Student: The target is L-threonylcarbamoyladenylate synthase, a tRNA-modification pathway enzyme, from Gammaproteobacteria.

Target sequence: MKVTQSLITASGIIKNGGVIAYPTEGIWGIGGLNTSEIQQKIYLAKKRDDSKKFILLFKSSDQLFEHFPEAEKYKETINSFKNSFTTILLPLEKGKTAIRIPNYKRLVEFLDLIDKPLISTSANISGNEVCKTIEEIENIFKDKIEGILDMPLGGEKNPSRIYDLELDEYIR

Starting 71-residue minibinder: MRRDEPMTPERRRRLYRQLRRIFPGMGEGELDSAFRFAMLLYIFDEYDLDPEDMTEEEWREFERNYRASKQ

Structure prediction before any mutation:
């Protein structure tokens, strides 16, 4: 398991199909590229029910619309949630899809180096508390993920809110 | 300790019973609506929160959000 402070090194691991633990605004997360293989790896590492979905992080609304063109019809609403630390559930044709555009500069820089959507889920075994330190992550995820990006959390204390665009209401 | 148990039909029935216990005045139609709302939280919560392990405080926050969604 590679522990690094280098965004370039960590993004390289992601681009090569690795799974990385990384800090978000409020919690340590785990993620990789949004492929079936990487998703399965994360489900196994977390013992997560594979009927659950992941949040996708985007560096910008432009990247989101490039990746999900039909999301552009919700552009005004999506832009209104910029800087609000809110995950949006989009009612896309292939299924309801959770997205977030973070406002944590180092995380946005990391996303920019990856230049593809990044899976985000909490750094925990499903049902257990989220890891709070690199030492906890190393102990729990040894031999299950490829690396840890050693940088600070982004200063939030709570998880993001979750807004369902179809229901026009927060579910959290 | 919580375990990562799949959302089986049996677990769905347990969640229904739990909702009825927590919110005893809820009718069958409203219970179905609240269950669908709870399933959105289960599916998309990045914390892997299990509804069967939620505290009473967490359930009250759920109720506030659910009631707001009906406005």
């Amino acid at each position: 398991m590679k522990v690094t402070q280098s965004l370039i090194t960590a993004s390289g691991i992601i681009k090569n199909g690795g799974v990385i633990a990384y800090p978000t605004e409020g919690i340590w997360g785990i993620g990789g590229l949004n492929t079936s293989e990487i998703q399965q790896k994360i489900y196994l590492a977390k013992k997560r029910d594979d009927s659950k979905k992941f949040i996708l992080l985007f560096k910008s609304s432009d990247q989101l619309f490039e990746h999900f063109p039909e999301a552009e019809k919700y552009k005004e609403t999506i832009n209104s949630f910029k800087n609000s630390f809110t995950t949006i559930l989009l009612p896309l044709e292939k299924g309801k899809t959770a997205i977030r555009i973070p406002n944590y500069k180092r995380l946005v820089e990391f996303l920019d180096l990856i230049d593809k959507p990044l899976i985000s889920t909490s750094a925990n075994i499903s049902g257990n508390e989220v890891c709070k330190t690199i030492e906890e992550i190393e102990n729990i995820f040894k031999d299950k993920i490829e690396g840890i990006l050693d940088m600070p959390l982004g200063g939030e204390k709570n998880p993001s809110r979750i807004y369902d665009l179809e229901l026009d209401e927060y579910i959290r | 300790m919580r375990r990562d148990e799949p959302m089986t039909p049996e677990r769905r029935r347990r969640l229904y019973r739990q909702l009825r216990r927590i919110f005893p005045g809820m009718g069958e139609g409203e219970l179905d609506s609240a269950f669908r709302f709870a399933m959105l939280l289960y599916i998309f919560d990045e914390y892997d929160l299990d509804p069967e392990d939620m505290t009473e405080e967490e359930w009250r926050e759920f109720e506030r959000n659910y009631r707001a969604s009906k406005q």

Where is the site?

Tutor: It spans several target strands and loops, including basic Lys46, Arg48, Lys52, Lys53 and Arg172, and nonpolar Leu89, Leu167 and Ile171. All structures and binding outcomes here are computed, not measured. Substitutions always refer to the binder, and each trial is compared with the parent sequence, the best so far.

Student: The first trial makes Met7Arg, Tyr42Glu and Glu46Thr. Met7 and Tyr42 hydrogen-bond to target Asp49, while Glu46 touches target Ile55, Ser122 and Arg172. Does this hurt binding?

Tutor: Yes, predicted binding suffers badly, and no reliable pose emerges. Thr46 cannot form a salt bridge, and Glu42 might repel target Asp49, but neither effect is isolated.

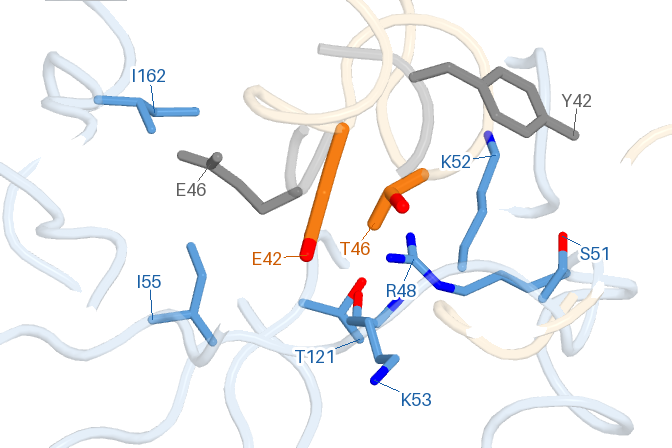
Glu46Thr and Tyr42Glu overlaid on the parent pose near target Arg48, Lys52 and Ile55, with old side chains gray, new ones orange and target residues blue. Here and below, any dashes link polar atoms that lie close in one sampled model; the discussion ignores those that don't recur across predictions.

Student: Next come Phe37Met, Ile43Val and Phe44Tyr. Phe37 rests on target Leu167 and Ile171, Ile43 on target Lys53, and Phe44 among target Lys53, Leu89, Lys96 and Ala98. Does the binder attach better?

Tutor: No, it is predicted to attach less well, and its placement is uncertain. Flexible methionine may cover the nonpolar patch less effectively than a ring.

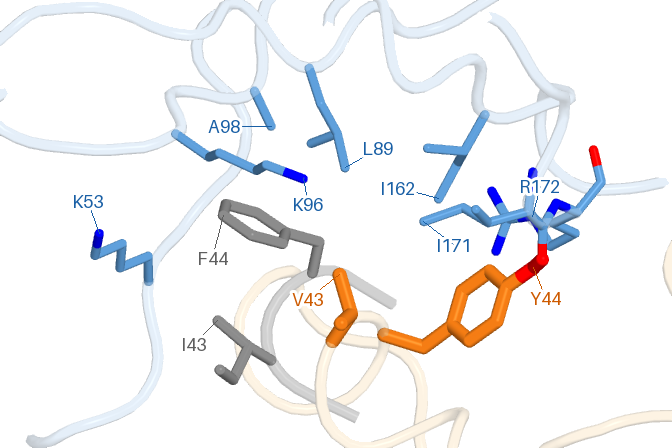
Phe44Tyr and Ile43Val near target Lys53, Leu89 and Lys96.

Student: Tyr42 also leans on target Lys52, and Asn65 grazes the target's C-terminal end. What do Tyr42Trp, Phe44Ile and Asn65Leu do to affinity?

Tutor: They lower it sharply in the prediction, leaving no dependable pose. Perhaps branched isoleucine fits poorly where the flat ring sat, or tryptophan is too bulky.

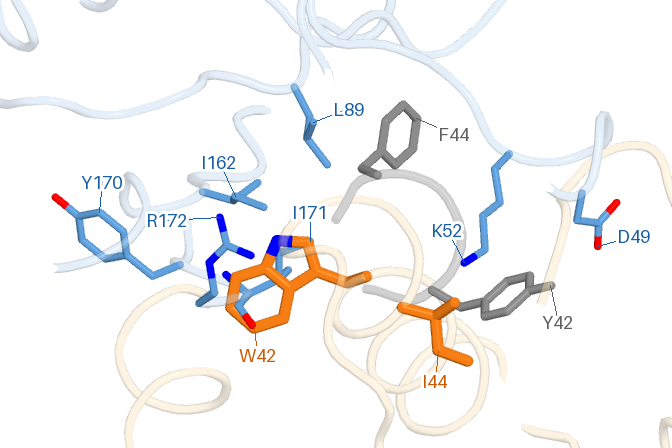
Phe44Ile and Tyr42Trp overlaid on the parent pose near target Asp49, Lys52 and Leu89.

Student: Asp4 has no steady partner, Leu40 touches target Ile171, Ile43 pairs backbones with target Lys53, and Ala68 brushes target Glu169. How would you classify binding after Asp4Thr, Leu40Phe, Ile43Trp and Ala68Thr?

Tutor: Greatly decreased, by prediction. The pose is unresolved, so crowding by the two new rings is only a guess.

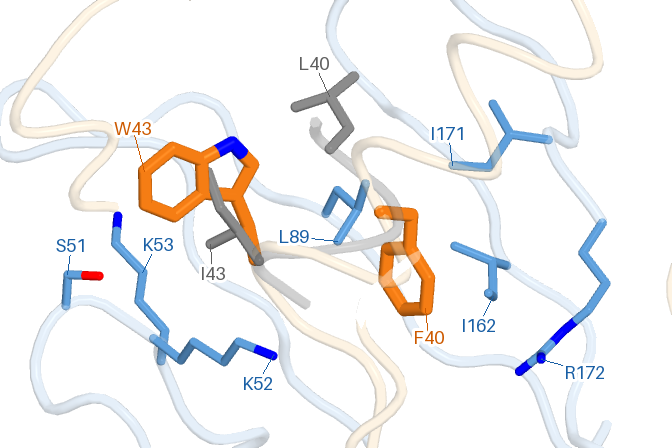
Leu40Phe and Ile43Trp near target Lys53, Leu89 and Ile171.

Student: Met1 skims target Asn128, Asp4 lacks a partner, and Phe44 sits against target Leu89. Are Met1Ser, Asp4Tyr and Phe44Tyr harmful or helpful?

Tutor: Harmful, the model suggests. Without a trustworthy pose, contacts offer no explanation, and the first five trials leave the parent sequence unchanged.

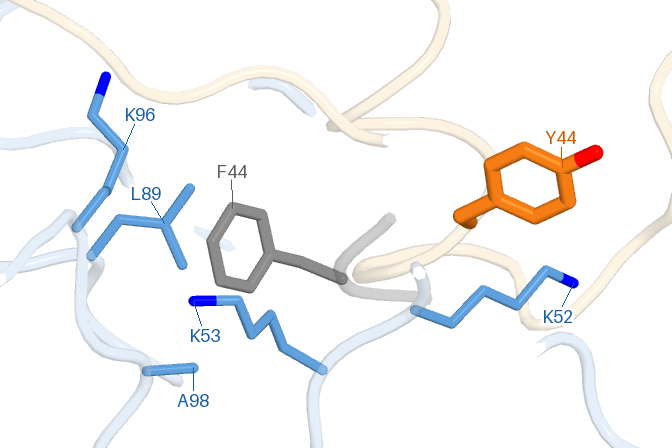
Phe44Tyr overlaid on the parent pose near target Leu89, Lys96 and Ala98.

Student: Now Phe44Tyr joins Ala38Leu, Tyr47Asp and Tyr66Phe. Ala38 and Tyr66 make no lasting contact, while Tyr47 lies against target Ile27, Val130 and Pro159. How does predicted affinity change?

Tutor: It rises, and this becomes the parent sequence. Tyr44 hydrogen-bonds to the backbone of target Lys96. Asp47 forms a salt bridge with target Arg172 and a backbone hydrogen bond with target Ser122, while binder Glu46 switches its salt bridge to target Arg100. Leu38 and Phe66 stay off the interface. Another acid plausibly suits this basic site. Phe44Tyr also appears in two weaker variants, so it guarantees nothing.

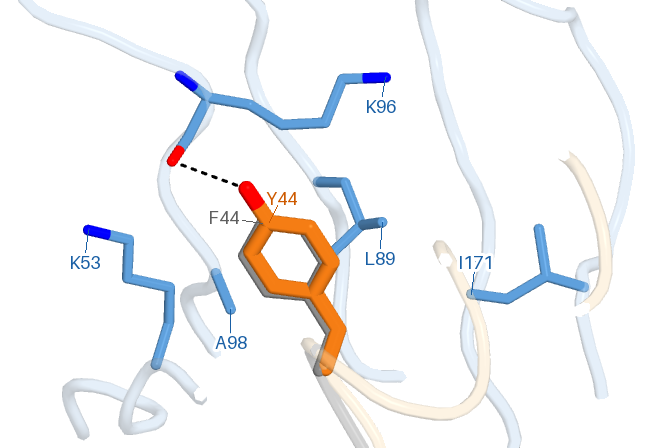
Phe44Tyr near target Lys53, Leu89 and Lys96.

Student: Asp45 pairs with target Arg172, Asn65 now meets target Tyr170 and Ile171, and Ala68 meets target Glu169. Do Asp45Tyr, Asn65Asp and Ala68Gly hurt binding?

Tutor: Yes, severely, as modelled. Tyr45 touches target Arg172, but that arginine loses its salt bridges to binder positions 45 and 47. Asp65 and Gly68 lose steady contact. The missing charge pairs and looser third-helix packing probably both matter.

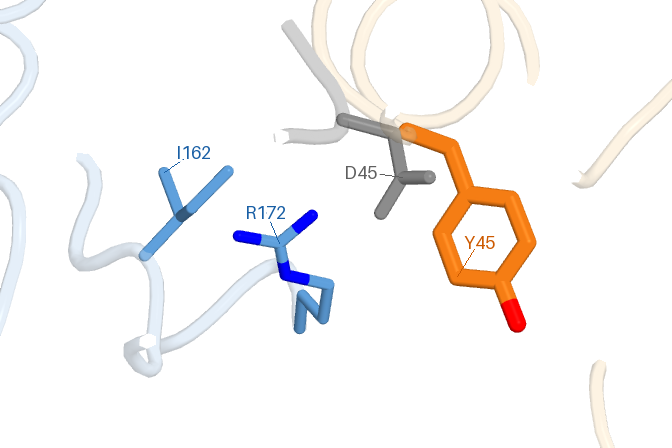
Asp45Tyr near target Ile162 and Arg172.

Student: Leu40, Leu41 and Ala68 touch target Ile171, Arg172 and Glu169, respectively. Does the binder attach better with Leu40Val, Leu41Phe and Ala68Lys?

Tutor: No, it is expected to attach far less well. All three keep their partners, so the contacts do not explain the drop.

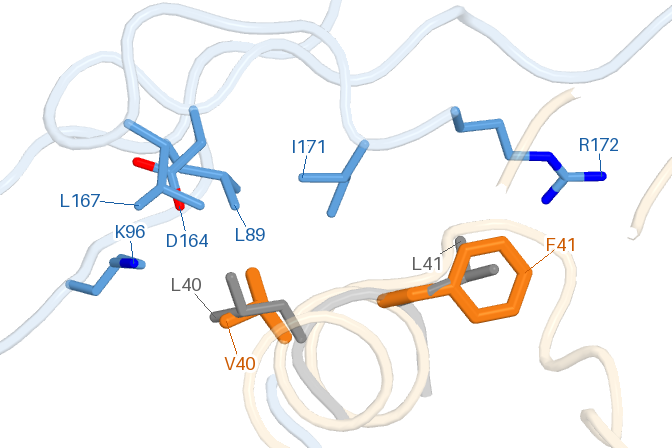
Leu40Val and Leu41Phe near target Leu167, Ile171 and Arg172.

Student: Glu46 now engages target Arg100, Ser122 and Ser160, Glu61 grazes target Arg172, and Ala68 touches target Glu169. What do Glu46Tyr, Glu61Pro and Ala68Val do to affinity?

Tutor: They lower the computed affinity steeply, and no convincing pose remains. Tyrosine cannot replace the carboxylate's charge, and proline may disrupt the binder's third helix.

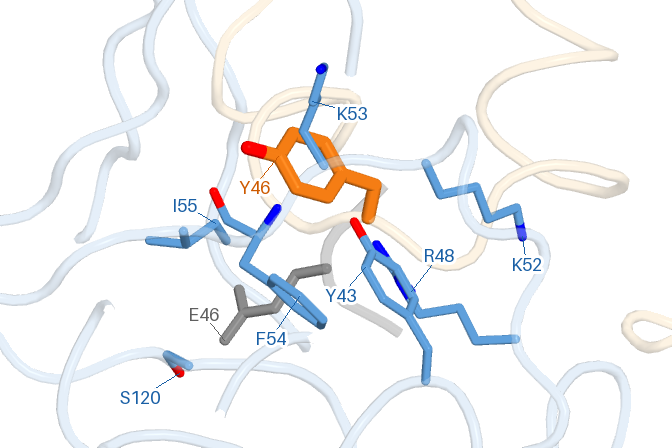
Glu46Tyr overlaid on the parent pose near target Arg48, Lys53 and Ile55.

Student: Asp4 now touches target Lys47, Glu5 brushes target Asp49, and Met7 makes a backbone hydrogen bond with that aspartate. How would you classify binding after Asp4Tyr, Glu5Trp and Met7Lys?

Tutor: Decreased, in the prediction. Tyr4 only skims target Ser51, and Trp5 and Lys7 find no steady partner. Binder Tyr42 gains a backbone hydrogen bond with target Lys52, but that seemingly cannot offset the loosened N-terminal loop.

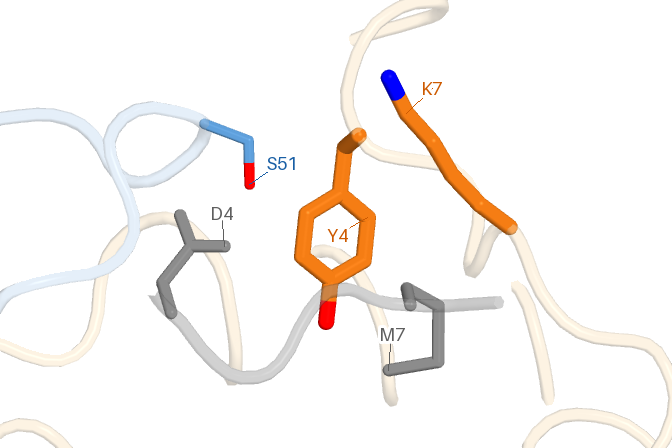
Asp4Tyr and Met7Lys near target Ser51, with the parent overlaid on the new pose.

Student: Arg3 and Glu5 lightly touch target Lys47 and Asp49, and Ser69 rests on target Glu169. Are Arg3His, Glu5Arg and Ser69Asp harmful or helpful?

Tutor: Harmful, by the model's estimate. His3 and Arg5 make only glancing contact. Asp69 hydrogen-bonds to the backbone of target Tyr170, but binder Phe37 loses target Leu167, and binder Ala68 loses target Glu169. An acid near that glutamate may unsettle the packing.

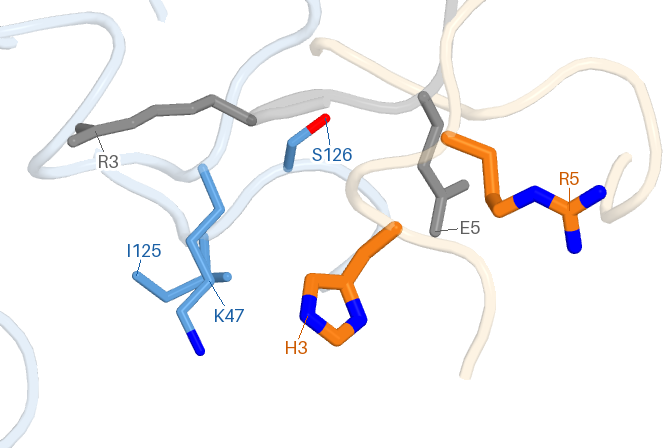
Arg3His and Glu5Arg near target Lys47 and Ser126, with the parent overlaid on the new pose.

Student: Arg3 skims target Lys47, Tyr42 hydrogen-bonds to target Asp49, and Glu46 pairs with target Arg100. How does predicted affinity change with Arg3Asn, Tyr42Phe and Glu46Gly?

Tutor: It falls a long way. Asn3 reaches target Ser126 and Gly127, and Phe42 keeps its packing but loses the hydrogen bond. Gly46 retains only backbone bonds to target Ser122, losing target Arg100, Ser160, Ile27, Ile55 and Pro159. Backbone pairing alone appears insufficient.

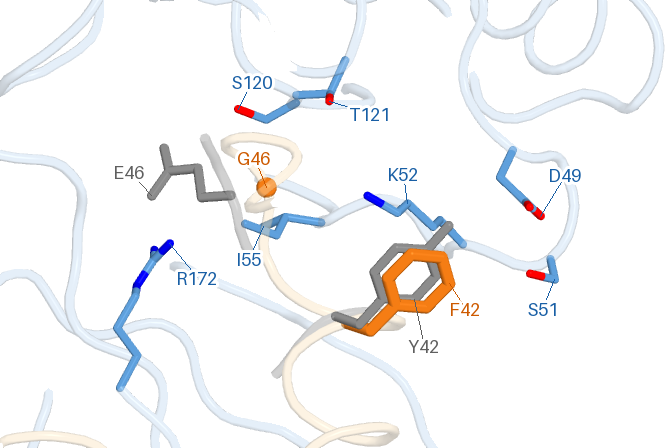
Glu46Gly and Tyr42Phe near target Asp49, Lys52 and Ile55.

Student: Thr8 and Asp32 have no regular partners, and Ile43 lies along target Lys53. Do Thr8Ala, Asp32Leu and Ile43Val hurt binding?

Tutor: No, they help predicted binding, giving a new parent sequence. Val43 preserves the packing and backbone pairing, while Ala8 and Leu32 remain off the interface. Target Lys52 gains a backbone hydrogen bond with binder Tyr42 and takes over binder Asp45's salt bridge from target Arg172. This may reflect a better-seated loop, though valine cannot claim the credit, having also appeared in the weaker second trial.

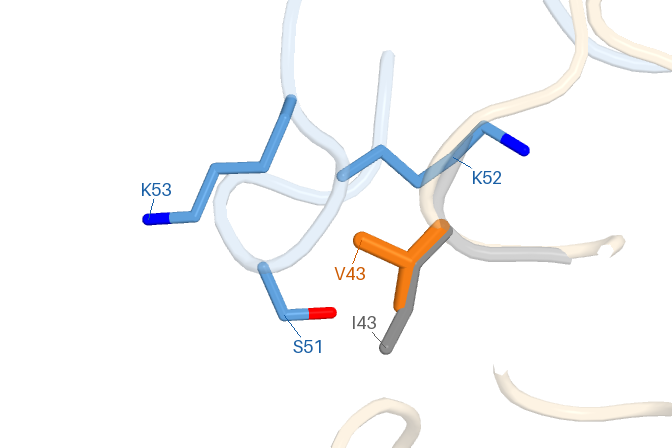
Ile43Val near target Ser51, Lys52 and Lys53.

Student: Leu40 now only brushes target Ile171 and its neighbours, and Glu61 grazes target Arg172. Tyr44 bonds to target Lys96, and Glu46 to target Arg100. Does the binder attach better with Leu40Phe, Tyr44Arg, Glu46Asp and Glu61Phe?

Tutor: No, it is predicted to attach much less well, with no credible pose. Arginine may be repelled by the target's lysines, and aspartate may keep the charge yet lack the reach.

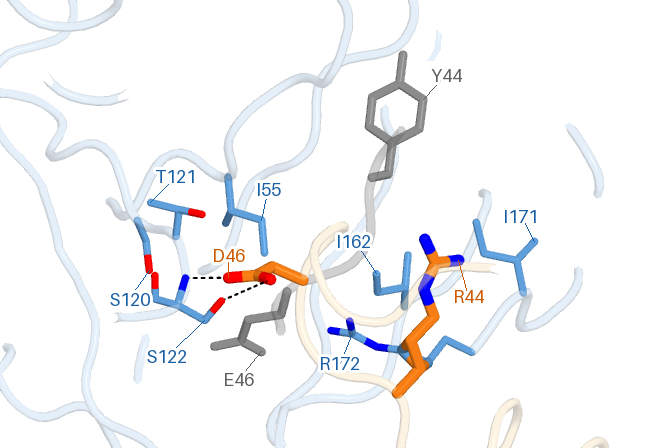
Glu46Asp and Tyr44Arg near target Ile55, Ser122 and Arg172.

Student: Gln18 and Leu19 make no steady contact, and Asp50 just reaches target Gly127. What do Gln18Arg, Leu19Met and Asp50Gly do to affinity?

Tutor: They raise predicted affinity and are carried forward. None holds a target contact, but binder Leu41 now touches target Ile171, and binder Tyr44 reaches target Ala98. The benefit may be indirect, perhaps through glycine relaxing the loop.

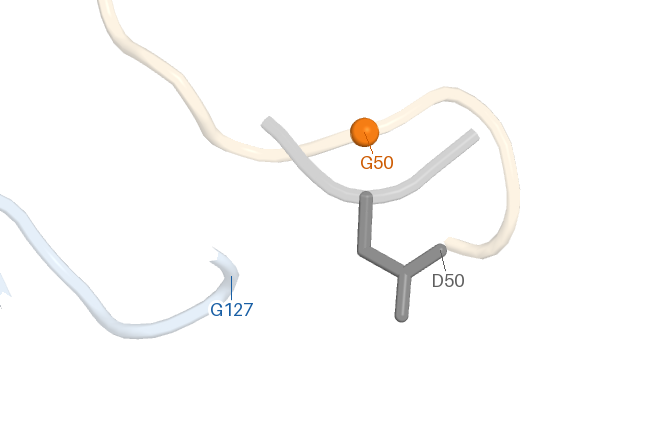
Asp50Gly near target Gly127.

Student: Which design is best overall?

Tutor: That last one, which combines the substitutions from trials six, thirteen and fifteen. It has a confidently modelled interface and is predicted to bind far better than the start.

Final sequence: MRRDEPMAPERRRRLYRRMRRIFPGMGEGELLSAFRFLMLLYVYDEDDLGPEDMTEEEWREFERNFRASKQ

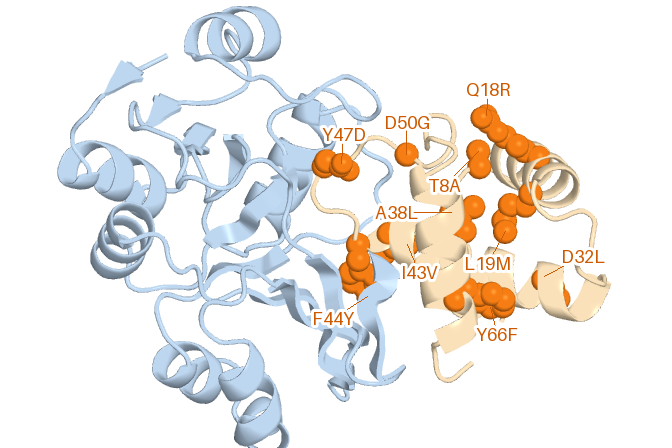
The final complex, with the target pale blue, the binder pale orange and side chains that differ from the start as orange spheres.

Student: What does this target want from a binder?

Tutor: The predictions favor an acidic loop at binder positions 45 to 48. Asp45 meets target Lys52, Glu46 meets target Arg100, Asp47 meets target Arg172, and Asp48 meets target Lys46, Arg48 and Lys52. Glutamate seems especially valuable at 46, since every variant replacing it fares far worse.

Ahead of that loop, they favor binder Tyr42 for its hydrogen bond to target Asp49, a branched aliphatic residue at 43 along target Lys53, and an aromatic ring at 44 against target Leu89. Binder Phe37, Leu40 and Leu41 cover the patch around target Ile171, with Asn65, Ala68 and Ser69 alongside and Met7 holding the N-terminal loop to target Asp49.

They disfavor removing the loop's acids, larger rings at 40 to 43, a positive charge at 7 or 44, and replacing Ala68. Because substitutions always come in groups, each of these preferences remains an inference.